The target was the thiamine biosynthesis protein ThiS from Micrococcales.

Target sequence: MESRSAPVPGPGTGASLPEIEVHLFAAVAAALGAERMLLRAGTVDEALGQLRAATDAPGARVLDSCSLLVNSVVCRDRTRALAPGDRVDVLPPFAGG

Starting nanobody, numbered sequentially along the chain: QVQLVEYGGGSVQAGGYLRLSCVASGSTSSIDGMGWYRQAPGKERELVASIYINGYTDYADSVKGRFTISRDNAKNTVYLQMNSLKPEDTAVYYCAALSSSYGGKIYWGQGTQVTVSS

Modelled complex:
């Protein structure tokens, strides 16, 4: 019986999800009161949901129009899985639309 | 407060090139994006190009492949290289800067005229 395996982190608790670094810009940073945040999120959608919950309706509307980068690469698939240490950049449109 | 000053406007013939610069001064520590708008007579001001401090750039479809936005390492100056200019590029070009503070305030320059004659 080999006993060296660690439990695989599962979905469903914040402590088991990957810790990621979110970078916020311009109106998004202003809406959330922070330029950087650490979040525990398994997907880009989950990270965005946490950001929306942390701001008001105007801030949520700004988030809805943002471009997203994962590790400096444009991310259009928000179901994309995240890994520990991933960087997510959240960029509002420059002119607000 | 932040002040923006544009330089480099002028007149050229179609097919020519110009380089605009915009220098930011004042309380610039919260500026994390800069860019260029333009407004032709009788038209609404439109975004031309933008750059964030993480290096992400975006362009209007009408200028893609012809215009390039860039920024100096100090984040105080943004440039717009405008190649293959067309008469429809004629406009007043405005520098803009975005703040991560002050409710996401946008700062505007006074504008510089670009005229492209056929």
């Amino acid at each position: 019986m080999e006993s060296r395996s660690a439990p695989v982190p599962g979905p469903g608790t914040g402590a088991s999800l990957p810790e990621i670094e979110v970078h916020l810009f311009a109106a998004v940073a202003a809406a959330l009161g922070a330029e950087r945040m650490l979040l525990r999120a398994g997907t880009v959608d989950e990270a965005l949901g946490q950001l929306r919950a942390a701001t008001d309706a105007p801030g949520a509307r700004v988030l809805d129009s943002c471009s997203l980068l994962v590790n400096s690469v444009v991310c259009r698939d928000r179901t994309r899985a995240l890994a520990p240490g991933d960087r997510v950049d959240v960029l509002p449109p420059f002119a607000g639309g | 407060q932040v002040q923006l000053v544009e330089y480099g406007g002028g007149s050229v013939q179609a097919g020519g090139y110009l380089r605009l610069s915009c220098v930011a001064s004042g309380s610039t520590s919260s500026i994390d994006g800069m860019g260029w708008y333009r407004q032709a007579p009788g038209k609404e001001r439109e975004l031309v190009a933008s750059i964030y401090i993480n290096g992400y750039t975006d362009y209007a479809d009408s200028v893609k492949g012809r215009f390039t936005i860039s920024r100096d390492n100090a984040k105080n100056t943004v440039y717009l290289q405008m190649n293959s200019l067309k008469p429809e590029d004629t406009a007043v070009y405005y520098c803009a800067a975005l703040s991560s503070s002050y409710g996401g305030k946008i700062y505007w320059g006074q504008g510089t005229q670009v005229t492209v004659s056929s």

All structures and effects on binding described here were computed, and none was measured.

The first design carried Y52G in CDR2, and its predicted affinity sank far below that of the parent, the starting nanobody. The tyrosine had lain against target F25 and L91 and hydrogen-bonded to the backbone of P92. With glycine, the binder could not be placed reliably, probably because the ring covering this hydrophobic patch was gone.

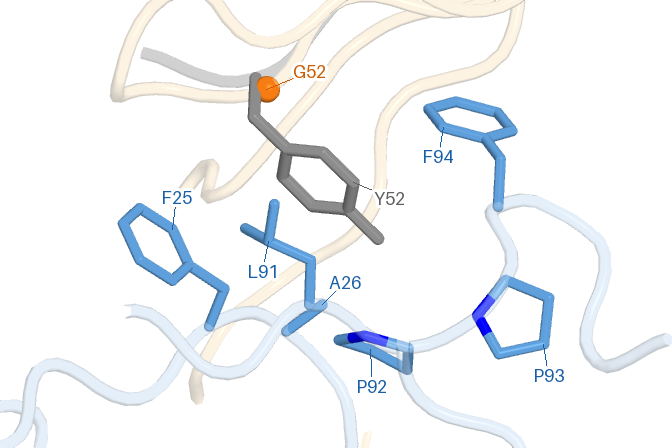
Y52G, overlaid on the parent's pose near target F25, L91 and P92, with the old side chain in gray, the new residue in orange and the target in blue. Only one of the repeated predictions is pictured each time, with dashes for its possible hydrogen bonds; the text follows the consensus of the predictions, so the two can differ.

The S100N variant, altered in CDR3, gained predicted affinity and became the parent. Asparagine kept the backbone hydrogen bond to target A30 and still rested against E35, although the serine's hydrogen bond to E35 disappeared. These contacts did not explain the gain.

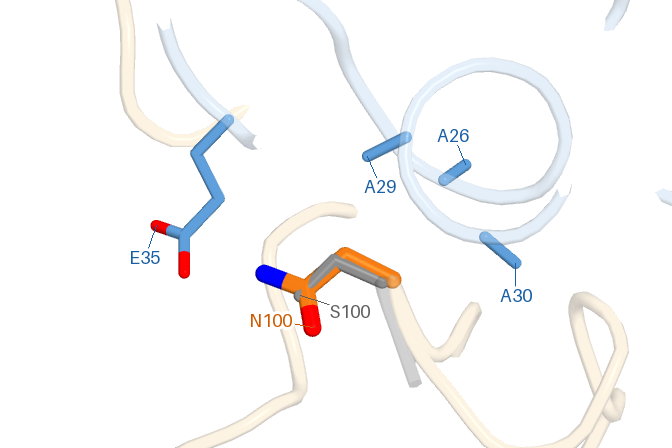
S100N beside target A26, A30 and E35.

With Y52F + S101R, predicted binding went up, and both substitutions were carried forward. F52 gave up the hydrogen bond to target P92 and the contact with A26, but settled among F25, L91, P92 and F94, nonpolar surroundings that suit a plain aromatic ring. In CDR3, S101 had only grazed target A30, whereas arginine reached M1 and R4 and formed a salt bridge with E35, despite the nearby positive charge of R4. Binder S29 also met target M1, and binder N100 added contact with A26 and a backbone hydrogen bond to R4. Either substitution could have supplied the gain.

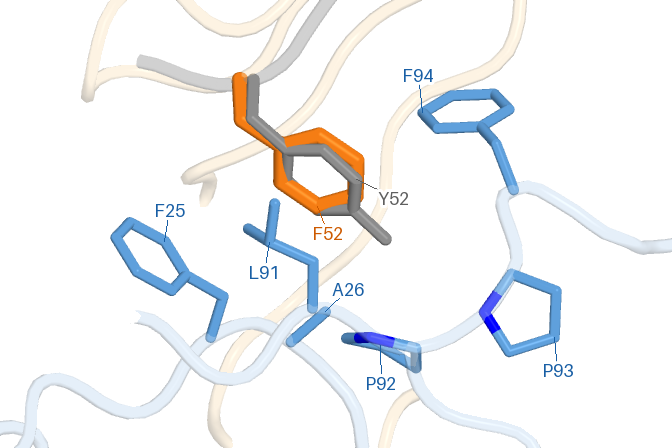
Y52F among target F25, L91, P92 and F94.

Given S50D + F52M, the binder was expected to bind far worse than the parent, and no dependable complex emerged. S50 in CDR2 had touched target F94, so aspartate may have forced a charge against that ring. Methionine kept position 52 hydrophobic but lacked the flat, rigid face of phenylalanine. The two effects could not be separated.

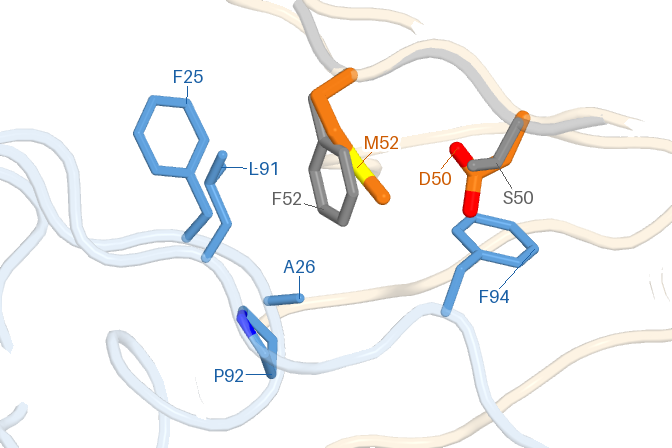
S50D + F52M, overlaid on the parent's pose near target F25, L91 and F94.

The S50G + L98I design underperformed the parent in the predictions. Glycine retained only a faint contact with target F94, while isoleucine in CDR3 touched A26 and F94 as leucine had. Binder D32 gained contact with target A26, and binder S29 lost M1. A looser fit around F94 was a plausible cause, through either the missing serine side chain or the different branching of isoleucine.

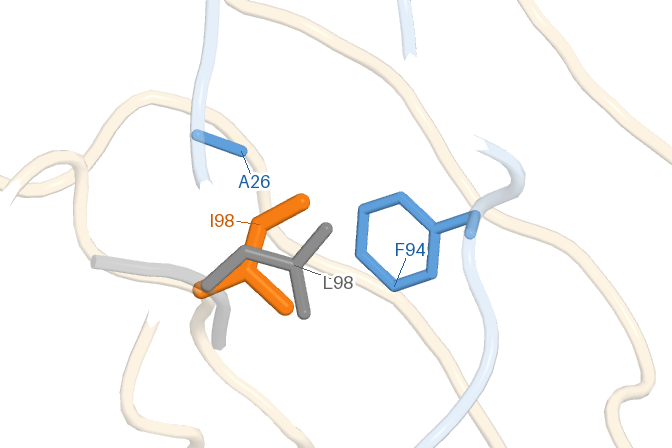
L98I beside target A26 and F94.

The predicted affinity of S99I + G104F fell far below the parent's, and the binding geometry became uncertain. Both original CDR3 residues were small and only skimmed the target, S99 at A26 and A27, and G104 at A27 and A30. Such light contact need not mean spare room: the larger side chains may have crowded the interface or reshaped the loop.

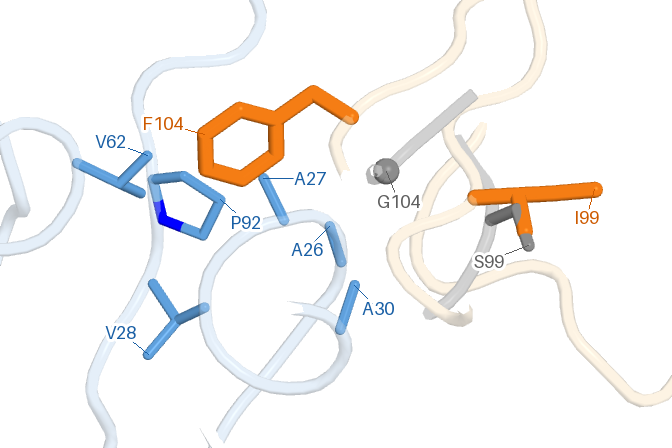
S99I + G104F, overlaid on the parent's pose near target A26, A27 and A30.

The S29P + R101N variant roughly kept its predicted affinity, and the parent was retained. Proline in CDR1 lost the serine's contact with target M1. N101 merely brushed A30, giving up the arginine's contacts with M1 and R4 and its salt bridge to E35. Binder N100 also stopped resting against E35, while binder D32 and I106 picked up target A26 and A95, respectively. The salt bridge therefore seemed dispensable here, perhaps because its loss was offset by the new contacts or by relief of the repulsion from R4.

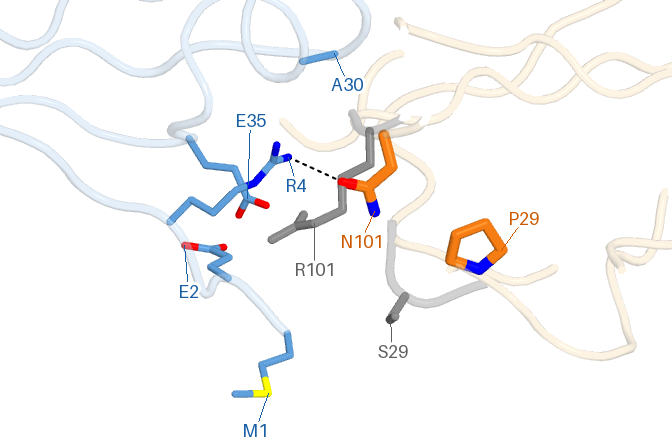
S29P + R101N near target M1, R4 and E35.

For G33A + G103I, computed binding rose, and this design became the parent. In CDR1, the added methyl group of A33 turned a marginal contact with target F94 into a firm one. In CDR3, G103 had scarcely reached target A30, but isoleucine nestled against A30, A31 and P58 on the target's helices. Both substitutions added nonpolar contact, which probably outweighed binder S29 losing target M1 and binder N100 no longer leaning on E35. Neither was tested alone.

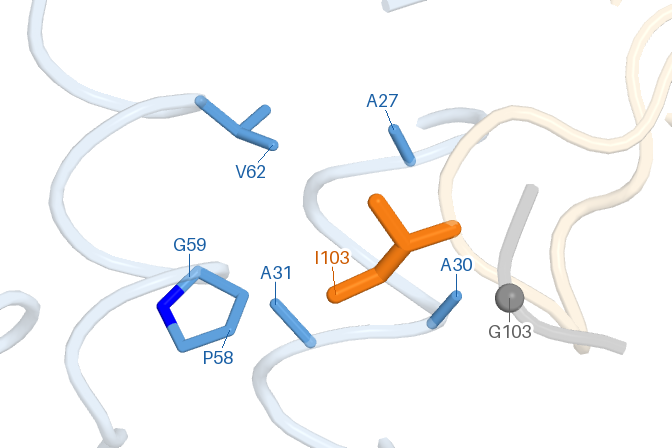
G103I against target A30, A31 and P58.

With F52L + Y102N, the binder was predicted to bind far worse and could not be positioned with confidence. F52 had covered target F25, L91 and P92, whereas Y102 in CDR3 had made only glancing contact with A30. The poor results with glycine and methionine at 52 pointed toward loss of the ring, although Y102 might also have supported its own loop.

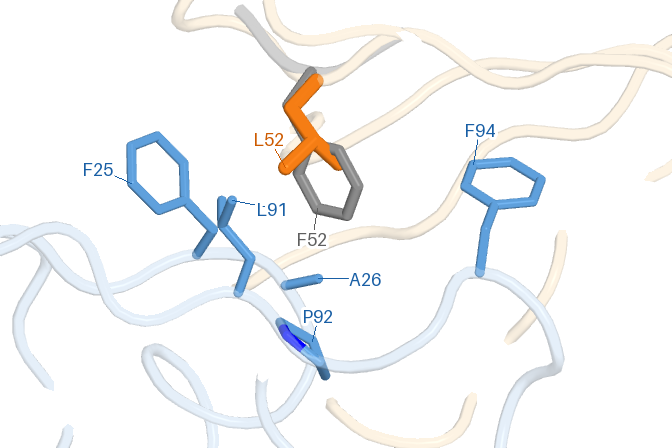
F52L, overlaid on the parent's pose near target F25, L91 and P92.

The Y56L + L98I design fell far short of the parent in the predictions and gave no trustworthy binding mode. Y56 in CDR2 had lain across L69 and L91 on the target's strands, and L98 had touched A26 and F94. Since I98 had preserved those contacts in an earlier design, the likelier cause was that leucine at 56 could not replace the broad tyrosine ring.

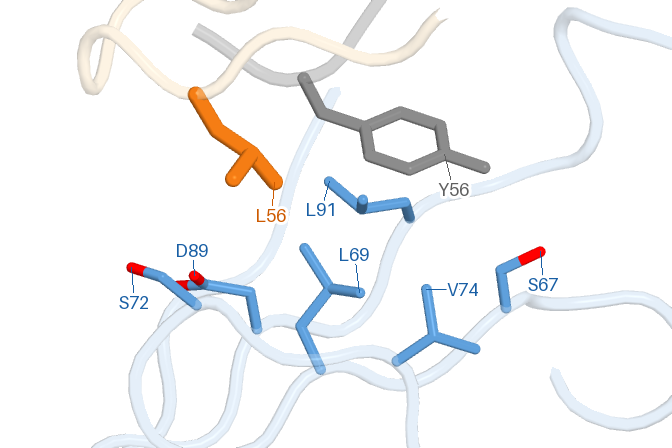
Y56L near target L69, D89 and L91.

The predicted affinity of Y56K dropped far below the parent's. Lysine made no lasting contact with the target, and the binder shifted. Binder F52 lost target P92, R101 lost its salt bridge to E35, and I103 lost A30. A flexible, charged side chain was a poor chemical match for target L69 and L91, and the spread of the losses suggested that Y56 helped orient the whole binder.

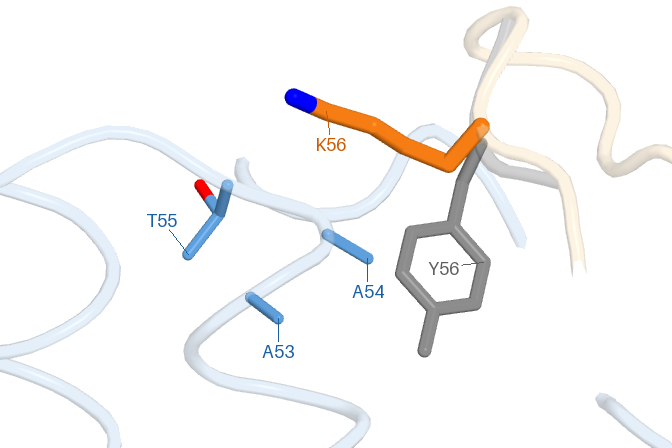
Y56K, with the parent laid onto the variant's pose, near target A53, A54 and T55.

The R101S + I103Y variant lost much of its predicted affinity. Serine had no persistent target contact, leaving R4 and E35 behind. Tyrosine only grazed target A27 instead of taking the isoleucine's place against A30, A31 and P58. Binder N100 lost its backbone hydrogen bond to A30, although binder D32 gained contact with A26. Because an earlier design had tolerated losing the arginine, a poor fit of the bulky tyrosine seemed the more likely cause.

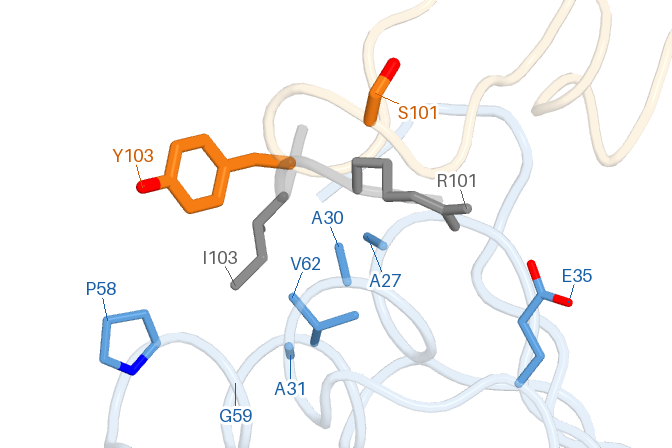
R101S + I103Y near target A30, A31, E35 and P58.

With S99M, modelled binding went down sharply. Serine had lightly touched target A26 and A27, and methionine did no more than brush A26. Binder D32 gained contact with A26, but binder N100 lost it, and I103 came away from target P58. The longer side chain appeared to disturb its CDR3 neighbours without adding useful contact of its own.

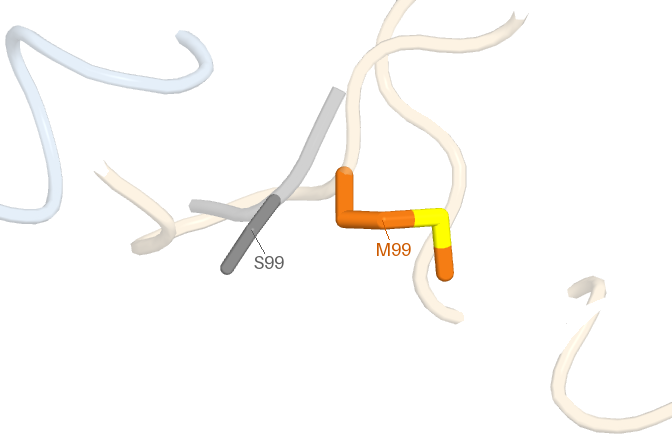
S99M, with no target residue close enough to be drawn.

Given D32T + I103L, the binder was expected to bind far worse, and its placement on the target was unresolved. D32 in CDR1 had rested against target F25 and hydrogen-bonded to the backbone of A26, a bond that the shorter threonine may have been unable to make. Leucine, although the same size as isoleucine, may have fitted target A30, A31 and P58 less well. Either change could have been responsible.

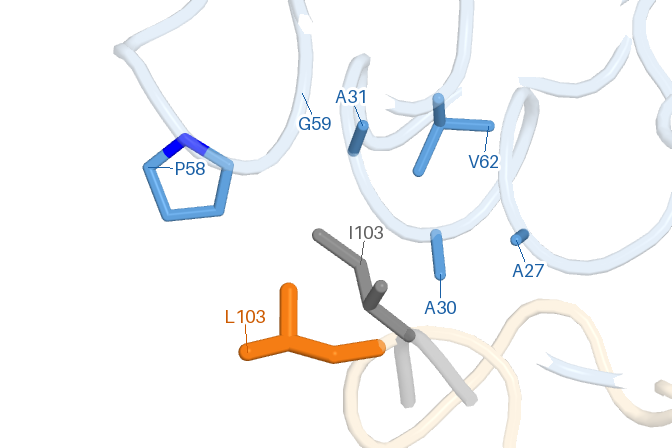
I103L, overlaid on the parent's pose near target A30, A31 and P58.

The S99Y + G104N design performed far below the parent in the predictions. Despite its size, tyrosine only skimmed target A26 and A27, as serine had, and asparagine lost the glycine's faint contact with A27. Binder R101 lost the E35 salt bridge and I103 lost P58, while binder D32 and I106 gained target A26 and A95. As with S99M, enlarging position 99 may have distorted CDR3, and replacing the flexible glycine could have added to this.

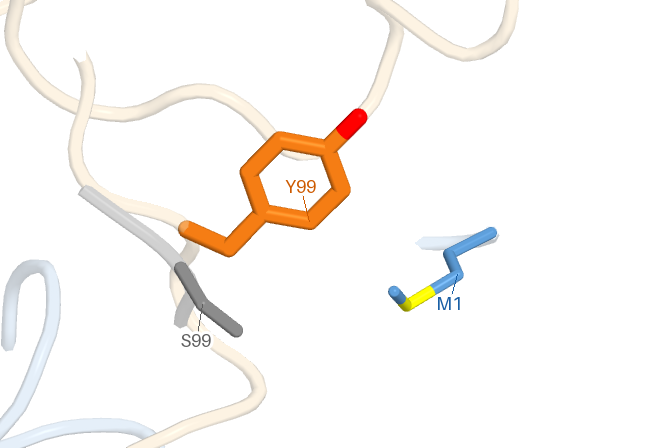
S99Y, shown with target M1.

The predicted affinity of A33M sank far below the parent's, with no reliable arrangement of the complex. Alanine had already reached target F94, so there was probably no room for the much longer methionine.

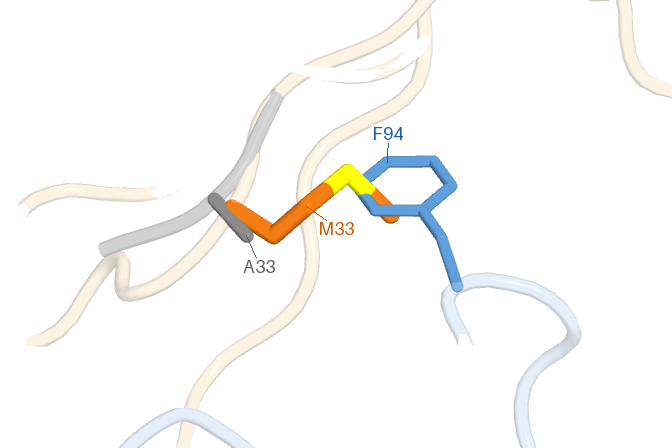
A33M, overlaid on the parent's pose beside target F94.

The best design overall was the parent carrying G33A + Y52F + S100N + S101R + G103I. It was predicted to bind far better than the starting nanobody, and its interface was modelled with confidence.

Final sequence: QVQLVEYGGGSVQAGGYLRLSCVASGSTSSIDAMGWYRQAPGKERELVASIFINGYTDYADSVKGRFTISRDNAKNTVYLQMNSLKPEDTAVYYCAALSNRYIGKIYWGQGTQVTVSS

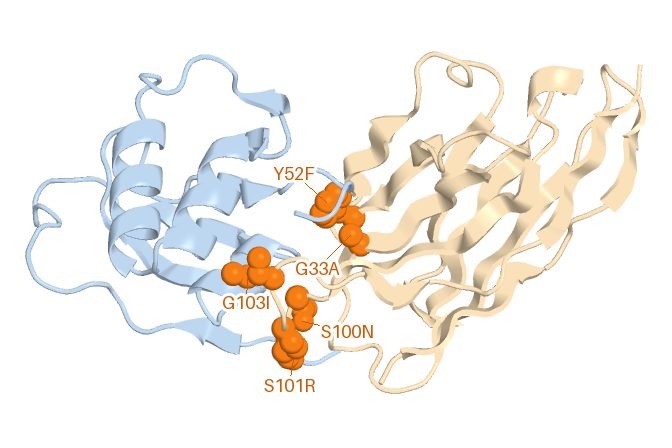
The whole final complex, with the target in pale blue, the binder in pale orange and the side chains that differ from the start as orange spheres.

Overall, the predictions favored a close, largely nonpolar fit. Target F94 was surrounded by binder A33, Y37, L47, S50, A96 and L98, with a small side chain preferred at 33 and serine and leucine best left at 50 and 98. Target F25, L69, L91 and P92 called for aromatic rings, phenylalanine or tyrosine at binder 52 and tyrosine at 56, while the helical patch of A30, A31 and P58 suited isoleucine at binder 103. Around this core, binder D32 hydrogen-bonded to the backbone of target A26, N54 to D89, and N100 to R4, A30 and E35. The salt bridge from binder R101 to target E35 appeared less essential.

The predictions argued against removing the rings at binder 52 and 56 or enlarging A33 or S99. From paired substitutions only, they also cautioned against a charge at 50 and against replacing D32, I103 or G104.